# Fitting a minibinder to acyl-coenzyme A thioesterase 13

A phenylalanine projects from a β-strand of acyl-coenzyme A thioesterase 13, next to a helix lined with small side chains. This surface was the site for a 91-residue minibinder. All structures and binding effects described here were computed, and none was tested by experiment.

Target sequence: MEDPAVEVATRWIKGLADGTIGREFEASTTKGIRVVKAHKGFLLCDFIVHNDLSDENGNWHVGAIATLVDIIGSCVSYSFTSCFNVTLDFTVSYYSTAKVQEEVELEAKVIAEKDQLTSVIVEVRKKENGELVALGKLWIAEARRNPRRQSSKL

Starting binder: HVRTLRFRGRGRVYVLFLSTLVRRFRSMDSEGRERLRRILDDMIEDLAESSDADADFVKKYFRQIRDKVSRNSGDVIDVYERFERRYFDER

Computed backbone of the complex, before any changes:
């Protein structure tokens, strides 16, 4: 039985992936992302690194990684709480690089909830060999209303 | 060594992400520059509603960068890189 919050989170990611939802920078960061598996408090996504998101060495830019981690963390939190949310604090640890056109997996999990704060971990691994690229750890708070409305202008 | 970055709110994330776009400024056509300006507008608006400690500081700098982008200034990249370096060194 599908959870409505999981359906909403999945639809949000799909809209970001095809550019129909989100602000322009969010859509550019997430373009082409695919939801592989989703359930309450869990999201697994595949993503291919686009040239637009690379640094001067052809590596997936650390800022693009952090942005994607934050977006996916927000989505997995929503799948658990059914609430709009804001990230209060997060870290990203960078273990290796991924090149343009490499495919990665993002695995996001809610690991704890207390006092309307949600703790989330996002692991980013190369799909080819499982090598850890980045690890995000987020503290996410419930927001009473949608922080803003954005539309993608493709 | 593992590099770890900490983000207390969205200002620091935005600073880091924009370096991806700003580095490509010299190769942008007018459509690309307009898109960058719109992204800056969105980030400035978001930061104006934020209570993050950095929000006012980042917002002020982003307005300066947006101004330079709008005028197609030749020093956009240099100004942004100096800002980014100082920002991460001090925060």
């Amino acid at each position: 039985m599908e959870d409505p919050a999981v359906e909403v989170a999945t639809r949000w990611i799909k809209g970001l992936a095809d550019g129909t939802i989100g602000r322009e920078f969010e859509a550019s960061t997430t373009k082409g992302i695919r939801v592989v598996k989703a359930h309450k408090g869990f999201l697994l996504c595949d993503f291919i690194v686009h040239n637009d998101l690379s640094d001067e060495n052809g590596n997936w830019h650390v800022g693009a990684i952090a942005t994607l981690v934050d977006i996916i963390g927000s989505c997995v939190s929503y799948s658990f709480t059914s609430c709009f949310n804001v990230t209060l604090d997060f870290t990203v640890s960078y273990y290796s690089t991924a090149k343009v056109q490499e495919e990665v997996e993002l695995e996001a999990k809610v690991i704890a909830e207390k006092d309307q704060l949600t703790s989330v971990i996002v692991e980013v691994r190369k799909k080819e060999n499982g090598e850890l690229v980045a690890l995000g750890k987020l503290w996410i708070a419930e927001a009473r209303r949608n922080p803003r409305r954005q539309s993608s202008k493709l | 060594h593992v590099r770890t970055l900490r983000f207390r709110g969205r200002g620091r994330v935005y600073v880091l992400f924009l370096s991806t776009l700003v580095r490509r400024f010299r190769s942008m056509d007018s459509e690309g520059r307009e898109r960058l300006r719109r992204i800056l507008d969105d980030m400035i608006e978001d930061l104006a509603e934020s209570s993050d400690a950095d929000a006012d500081f980042v917002k002020k700098y982003f307005r300066q960068i947006r101004d330079k982008v709008s005028r197609n200034s030749g020093d956009v990249i240099d100004v942004y890189e100096r800002f980014e370096r100082r920002y991460f060194d001090e925060r």

The binder's first strand paired with the target strand carrying that phenylalanine, Phe90. Its first helix lay across target residues 61–70, and its second reached target Arg23, Glu24 and Phe25. Each variant was compared with the reference, the best design up to that point.

## 1. Phe17→Leu

Phe17, in the binder's first helix, packed against target Gly63 and Ala64. For Phe17→Leu, predicted binding held steady, and the reference stayed. Leucine kept Ala64 and exchanged Gly63 for target Thr29, suggesting that an aliphatic side chain could cover this patch about as well as a ring.

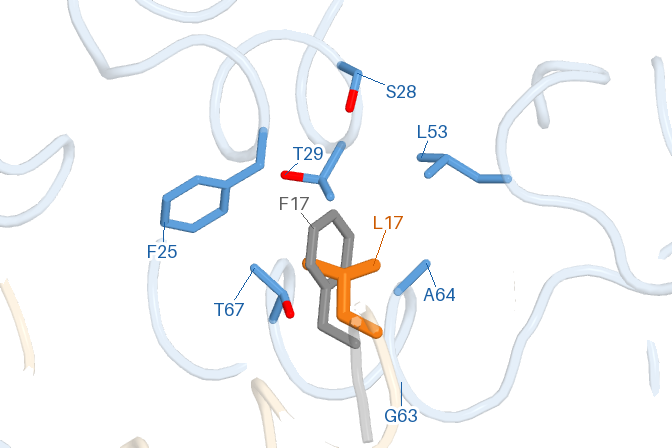
Phe17→Leu near target Thr29, Gly63 and Ala64, with the old side chain in gray, the new in orange and target residues in blue. Dashes in these pictures mark polar contacts in a single prediction; the text follows the consensus of the predictions, so the two can differ.

## 2. Tyr14→Ile

Tyr14, in the same binder helix, rested against target Phe25. Tyr14→Ile was predicted to destabilize the complex severely and was discarded. Isoleucine still touched Phe25, and salt bridges formed elsewhere. A short, branched side chain probably could not replace the broad face of an aromatic ring.

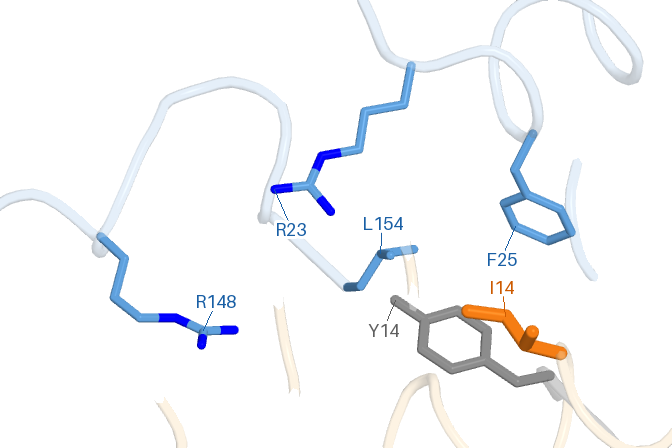
Tyr14→Ile near target Arg23 and Phe25.

## 3. Leu5→Ile

Leu5, in the binder's first strand, made a backbone hydrogen bond with target Val92 and packed against Tyr94. Introducing Leu5→Ile was expected to make little difference to binding, so leucine remained. Isoleucine preserved both interactions, consistent with a position that accepted either hydrophobic shape.

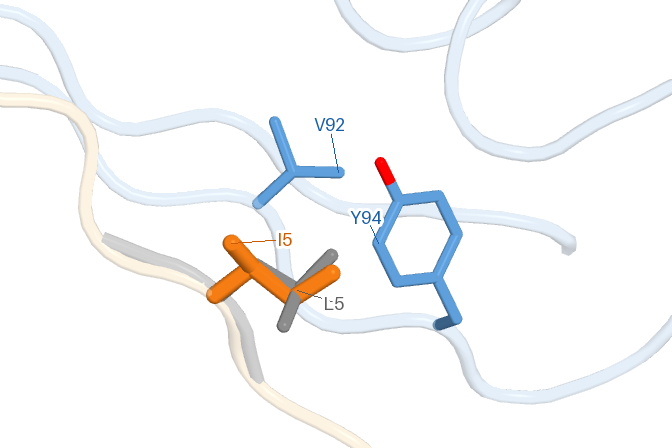
Leu5→Ile beside target Val92 and Tyr94.

## 4. Ser19→Phe

Ser19, in the binder's first helix, hydrogen-bonded to target His61. The Ser19→Phe variant behaved as a poorer binder in the model and was dropped. Phenylalanine only grazed His61, and neighboring binder Thr20 also lost its hydrogen bond to that residue. The bulky ring apparently disturbed a polar contact while supplying little packing in return.

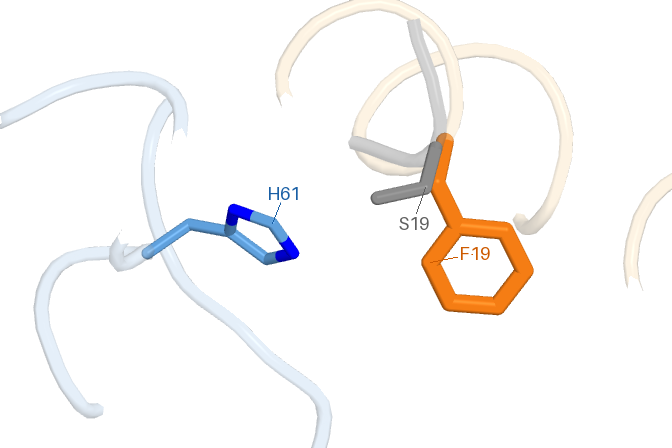
Ser19→Phe beside target His61.

## 5. Arg24→Leu

Binder Arg24, in the first helix, hydrogen-bonded to target Ser54 and to the backbone of Asn51 and Ser54. For Arg24→Leu, predicted binding was lower, and arginine stayed. Leucine made only glancing contact with Ser54. This target loop probably required the reach and hydrogen-bond donors that arginine supplied.

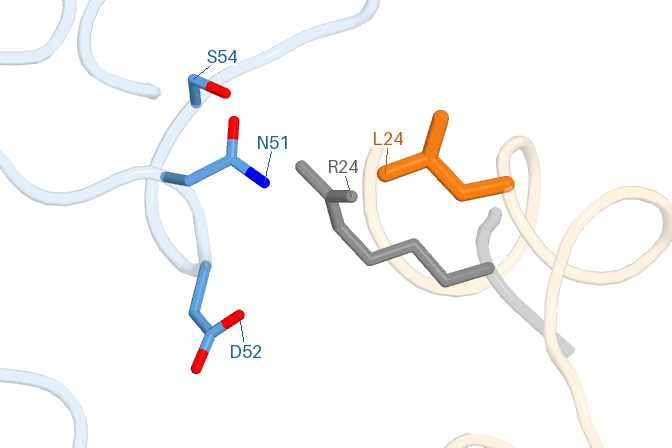
Arg24→Leu near target Asn51, Asp52 and Ser54.

## 6. Tyr14→Glu

This variant returned to binder Tyr14, the partner of target Phe25. Tyr14→Glu greatly destabilized the modeled complex and was rejected. Glutamate still reached Phe25, while binder Phe7 lost contact with target Val92. Since both a hydrophobic and a charged replacement had fared badly, the common cause was most likely loss of the large aromatic ring.

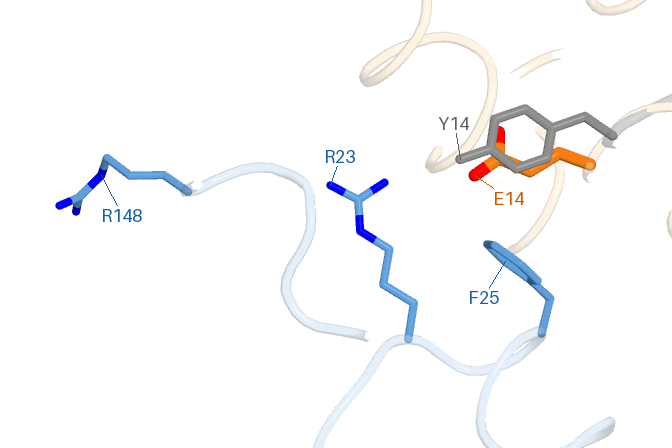
Tyr14→Glu near target Phe25, Arg23 and Arg148.

## 7. Phe7→His

Phe7, in the binder's first strand, packed against target Ala66, Phe90 and Val92 and made a backbone hydrogen bond with Phe90. Introducing Phe7→His was expected to weaken binding sharply, so it was not kept. The model gave no reliable binding arrangement from which to read new contacts. A smaller, polar ring was plausibly a poor match for these nonpolar surroundings.

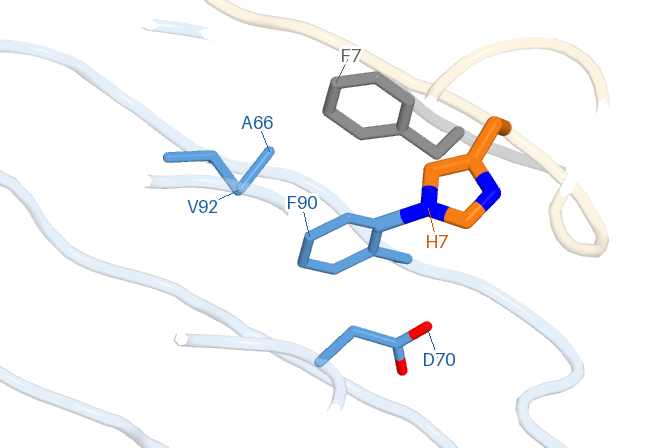
Phe7→His near target Ala66, Phe90 and Val92.

## 8. Arg6→Glu

Arg6, in the same binder strand, formed a salt bridge with target Asp89 and lay against Thr91. The Arg6→Glu variant was predicted to bind much like the reference, which stood. Glutamate kept the Thr91 contact but lost the salt bridge, and binder Thr20 lost its hydrogen bond to target His61. Neither interaction appeared essential.

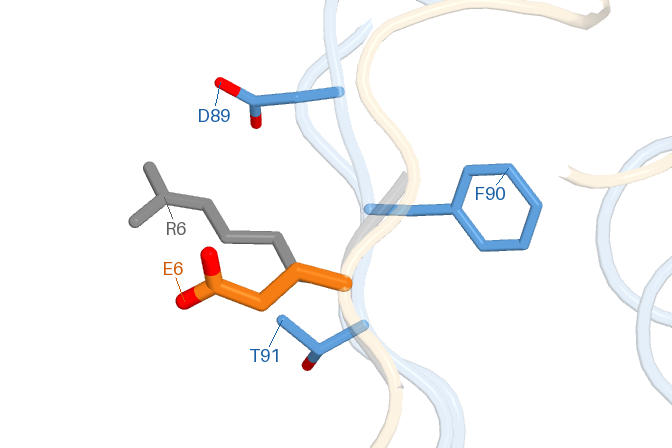
Arg6→Glu beside target Asp89 and Thr91.

## 9. Val13→Leu

Val13, in the binder's first helix, packed against target Thr67 and Phe90. For Val13→Leu, predicted binding was higher, and this variant became the reference. Leucine retained those contacts and extended to target Ala66 and Asp70, although binder Phe7 no longer touched target Val92. The longer side chain probably filled the space between the target's helix and strand more completely. Leucine also generally suits helices better than valine does.

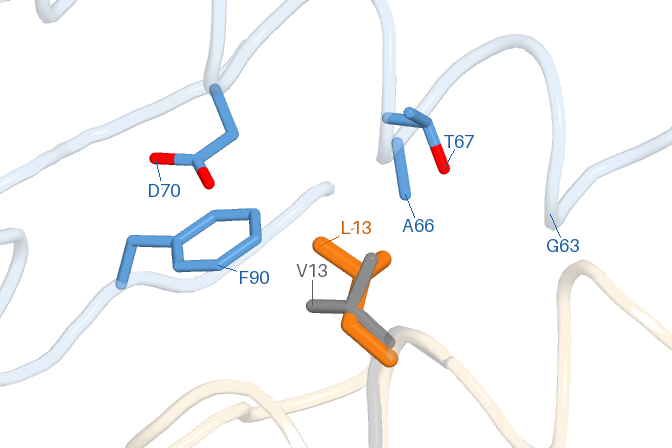
Val13→Leu among target Ala66, Thr67, Asp70 and Phe90.

## 10. Arg23→Lys

Binder Arg23, in the first helix, lay against target Asp55. Arg23→Lys left the predicted stability of the complex essentially unchanged and was not adopted. Lysine found no consistent partner, binder Ser19 lost its hydrogen bond to target His61, and binder Glu49 gained a salt bridge with target Arg149. Either the lost contacts mattered little or the new pairing offset them.

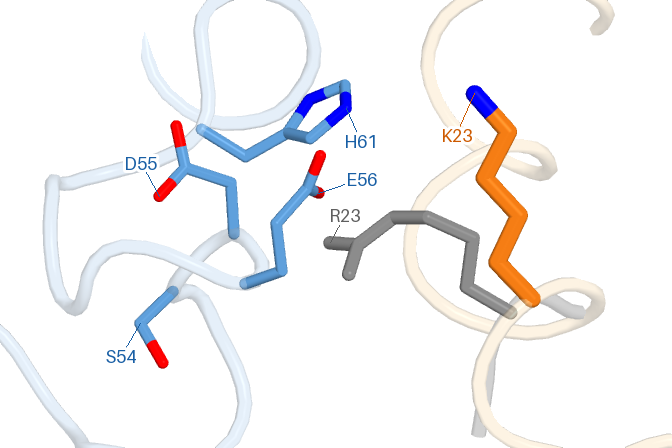
Binder Arg23→Lys near target Ser54, Asp55 and Glu56.

## 11. Arg3→Gln

Arg3, in the binder's first strand, made a backbone hydrogen bond with target Tyr94. Introducing Arg3→Gln was expected to leave binding about the same, and arginine was retained. Glutamine made the same bond. Because this contact used the main chain, the side chain probably mattered little.

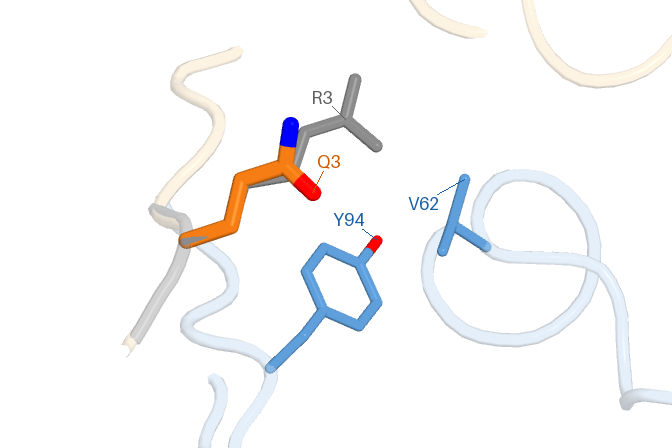
Arg3→Gln near target Val62 and Tyr94.

## 12. Phe7→Tyr

In the reference, binder Phe7 packed against target Ala66 and Phe90 and paired with the Phe90 backbone. The Phe7→Tyr variant behaved as a weaker binder in the prediction and was set aside. Tyrosine kept these contacts, reached target Val92 and hydrogen-bonded to Tyr94. However, binder Leu13 lost target Phe90, and binder Leu16 lost target Val62 and Gly63. Accommodating the hydroxyl may have loosened the neighboring packing. Together with the histidine result, this suggested a preference for a wholly nonpolar ring.

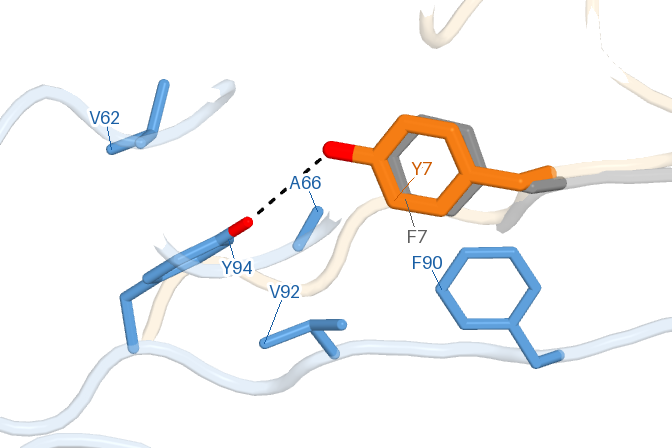
Phe7→Tyr near target Ala66, Phe90, Val92 and Tyr94.

## 13. Thr20→Ile

Thr20, in the binder's first helix, packed against target His61 but did not hydrogen-bond to it in the current reference. For Thr20→Ile, computed binding rose, and the variant became the new reference, with Leu13 carried forward. Isoleucine touched both His61 and Ala64, and binder Phe17 gained target Thr29, while binder Arg35 lost its salt bridge with target Glu24. Replacing the hydroxyl with a larger nonpolar group probably extended the hydrophobic contact.

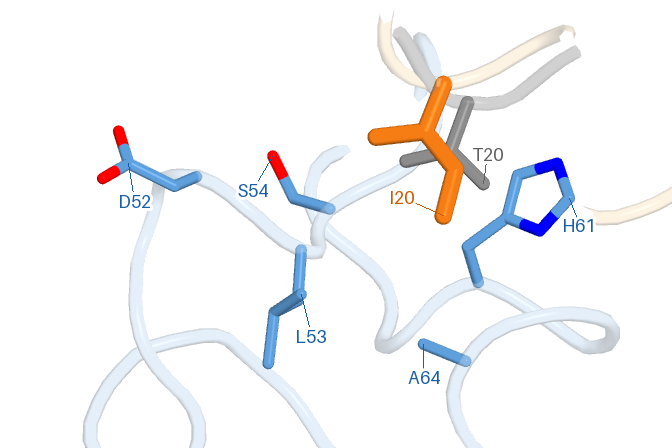
Thr20→Ile beside target His61 and Ala64.

## 14. Val2→Asn

Val2, in the loop at the binder's N-terminus, packed against target Ser93 and Tyr95. Val2→Asn had little effect on the modeled stability of the complex, and the reference stayed. Asparagine lost both contacts and merely brushed target Tyr94, while the salt bridge between binder Arg35 and target Glu24 returned. Packing at this end seemed to contribute little.

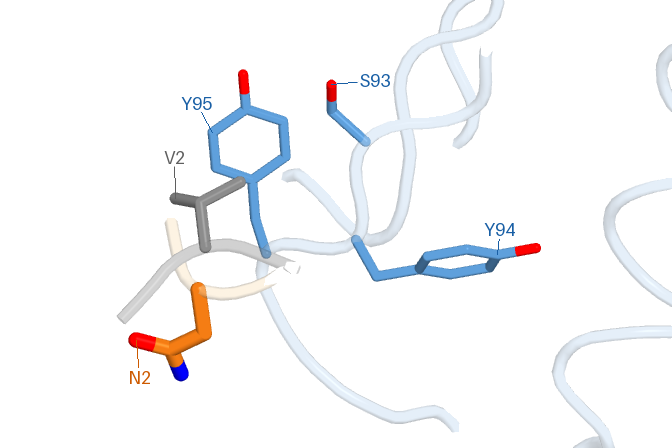
Val2→Asn near target Ser93, Tyr94 and Tyr95.

## 15. Asp46→Glu

Asp46, in the binder's second helix, formed a salt bridge with target Arg23. Introducing Asp46→Glu was expected to make binding no different overall, so aspartate remained. Glutamate kept that bridge and added one with target Arg148, but also approached the negatively charged target Glu26. Attraction and repulsion may have roughly canceled.

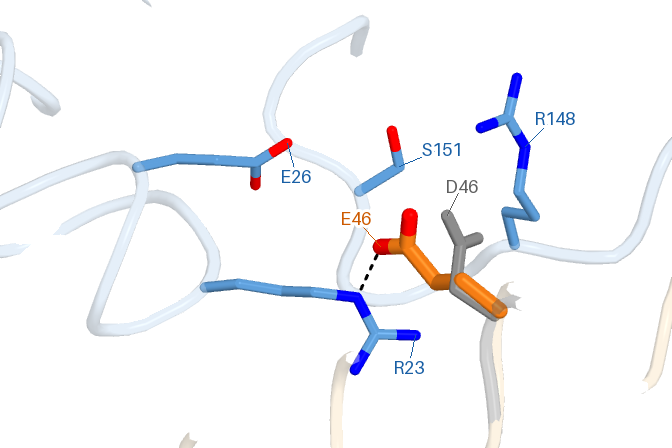
Asp46→Glu near target Arg23, Glu26 and Arg148.

## 16. Val2→Ser

Binder Val2, resting against target Ser93 and Tyr95, was substituted again. The Val2→Ser variant was predicted to be roughly equivalent to the reference and was not adopted. Serine kept only the Tyr95 contact, and binder Arg35 again paired with target Glu24. Like asparagine, it suggested that this position did not need a hydrophobic side chain.

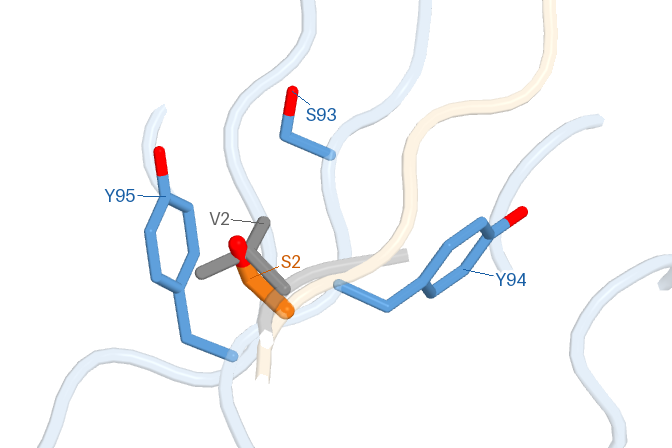
Val2→Ser near target Ser93, Tyr94 and Tyr95.

## The resulting design

The best design carried Val13→Leu + Thr20→Ile. Its interface was modeled with confidence, and its predicted binding was far better than that of the starting binder.

Final binder: HVRTLRFRGRGRLYVLFLSILVRRFRSMDSEGRERLRRILDDMIEDLAESSDADADFVKKYFRQIRDKVSRNSGDVIDVYERFERRYFDER

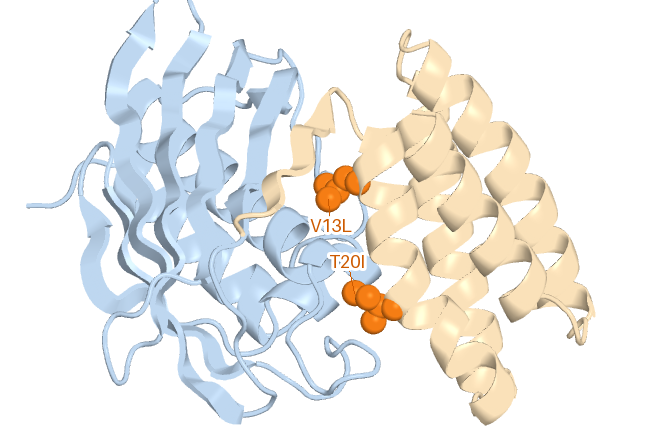
The final complex, with the target in pale blue, the binder in pale orange and the Leu13 and Ile20 side chains as orange spheres.

## What the target wants from a binder

The predictions favored a hydrophobic core supported by backbone pairing with target Phe90, Val92 and Tyr94. The most sensitive binder positions tested were 7, where phenylalanine met target Ala66 and Phe90, and 14, where tyrosine covered target Phe25. Polar rings at 7 and nonaromatic side chains at 14 were disfavored.

The predicted gains came from slightly larger aliphatic side chains facing the target helix: leucine at binder position 13, against Ala66, Thr67 and nearby Phe90, and isoleucine at 20, against His61 and Ala64. Hydrophobic replacements were best avoided at 19 and 24, where the models preferred a small polar serine beside target His61 and a long, hydrogen-bonding arginine at the Asn51–Ser54 loop.

Binder positions 5 and 17 accepted the alternative hydrophobic residues tried, and positions 2, 3, 6, 23 and 46 tolerated their substitutions. Overall, the predictions favored close nonpolar packing at the center over additional salt bridges around it.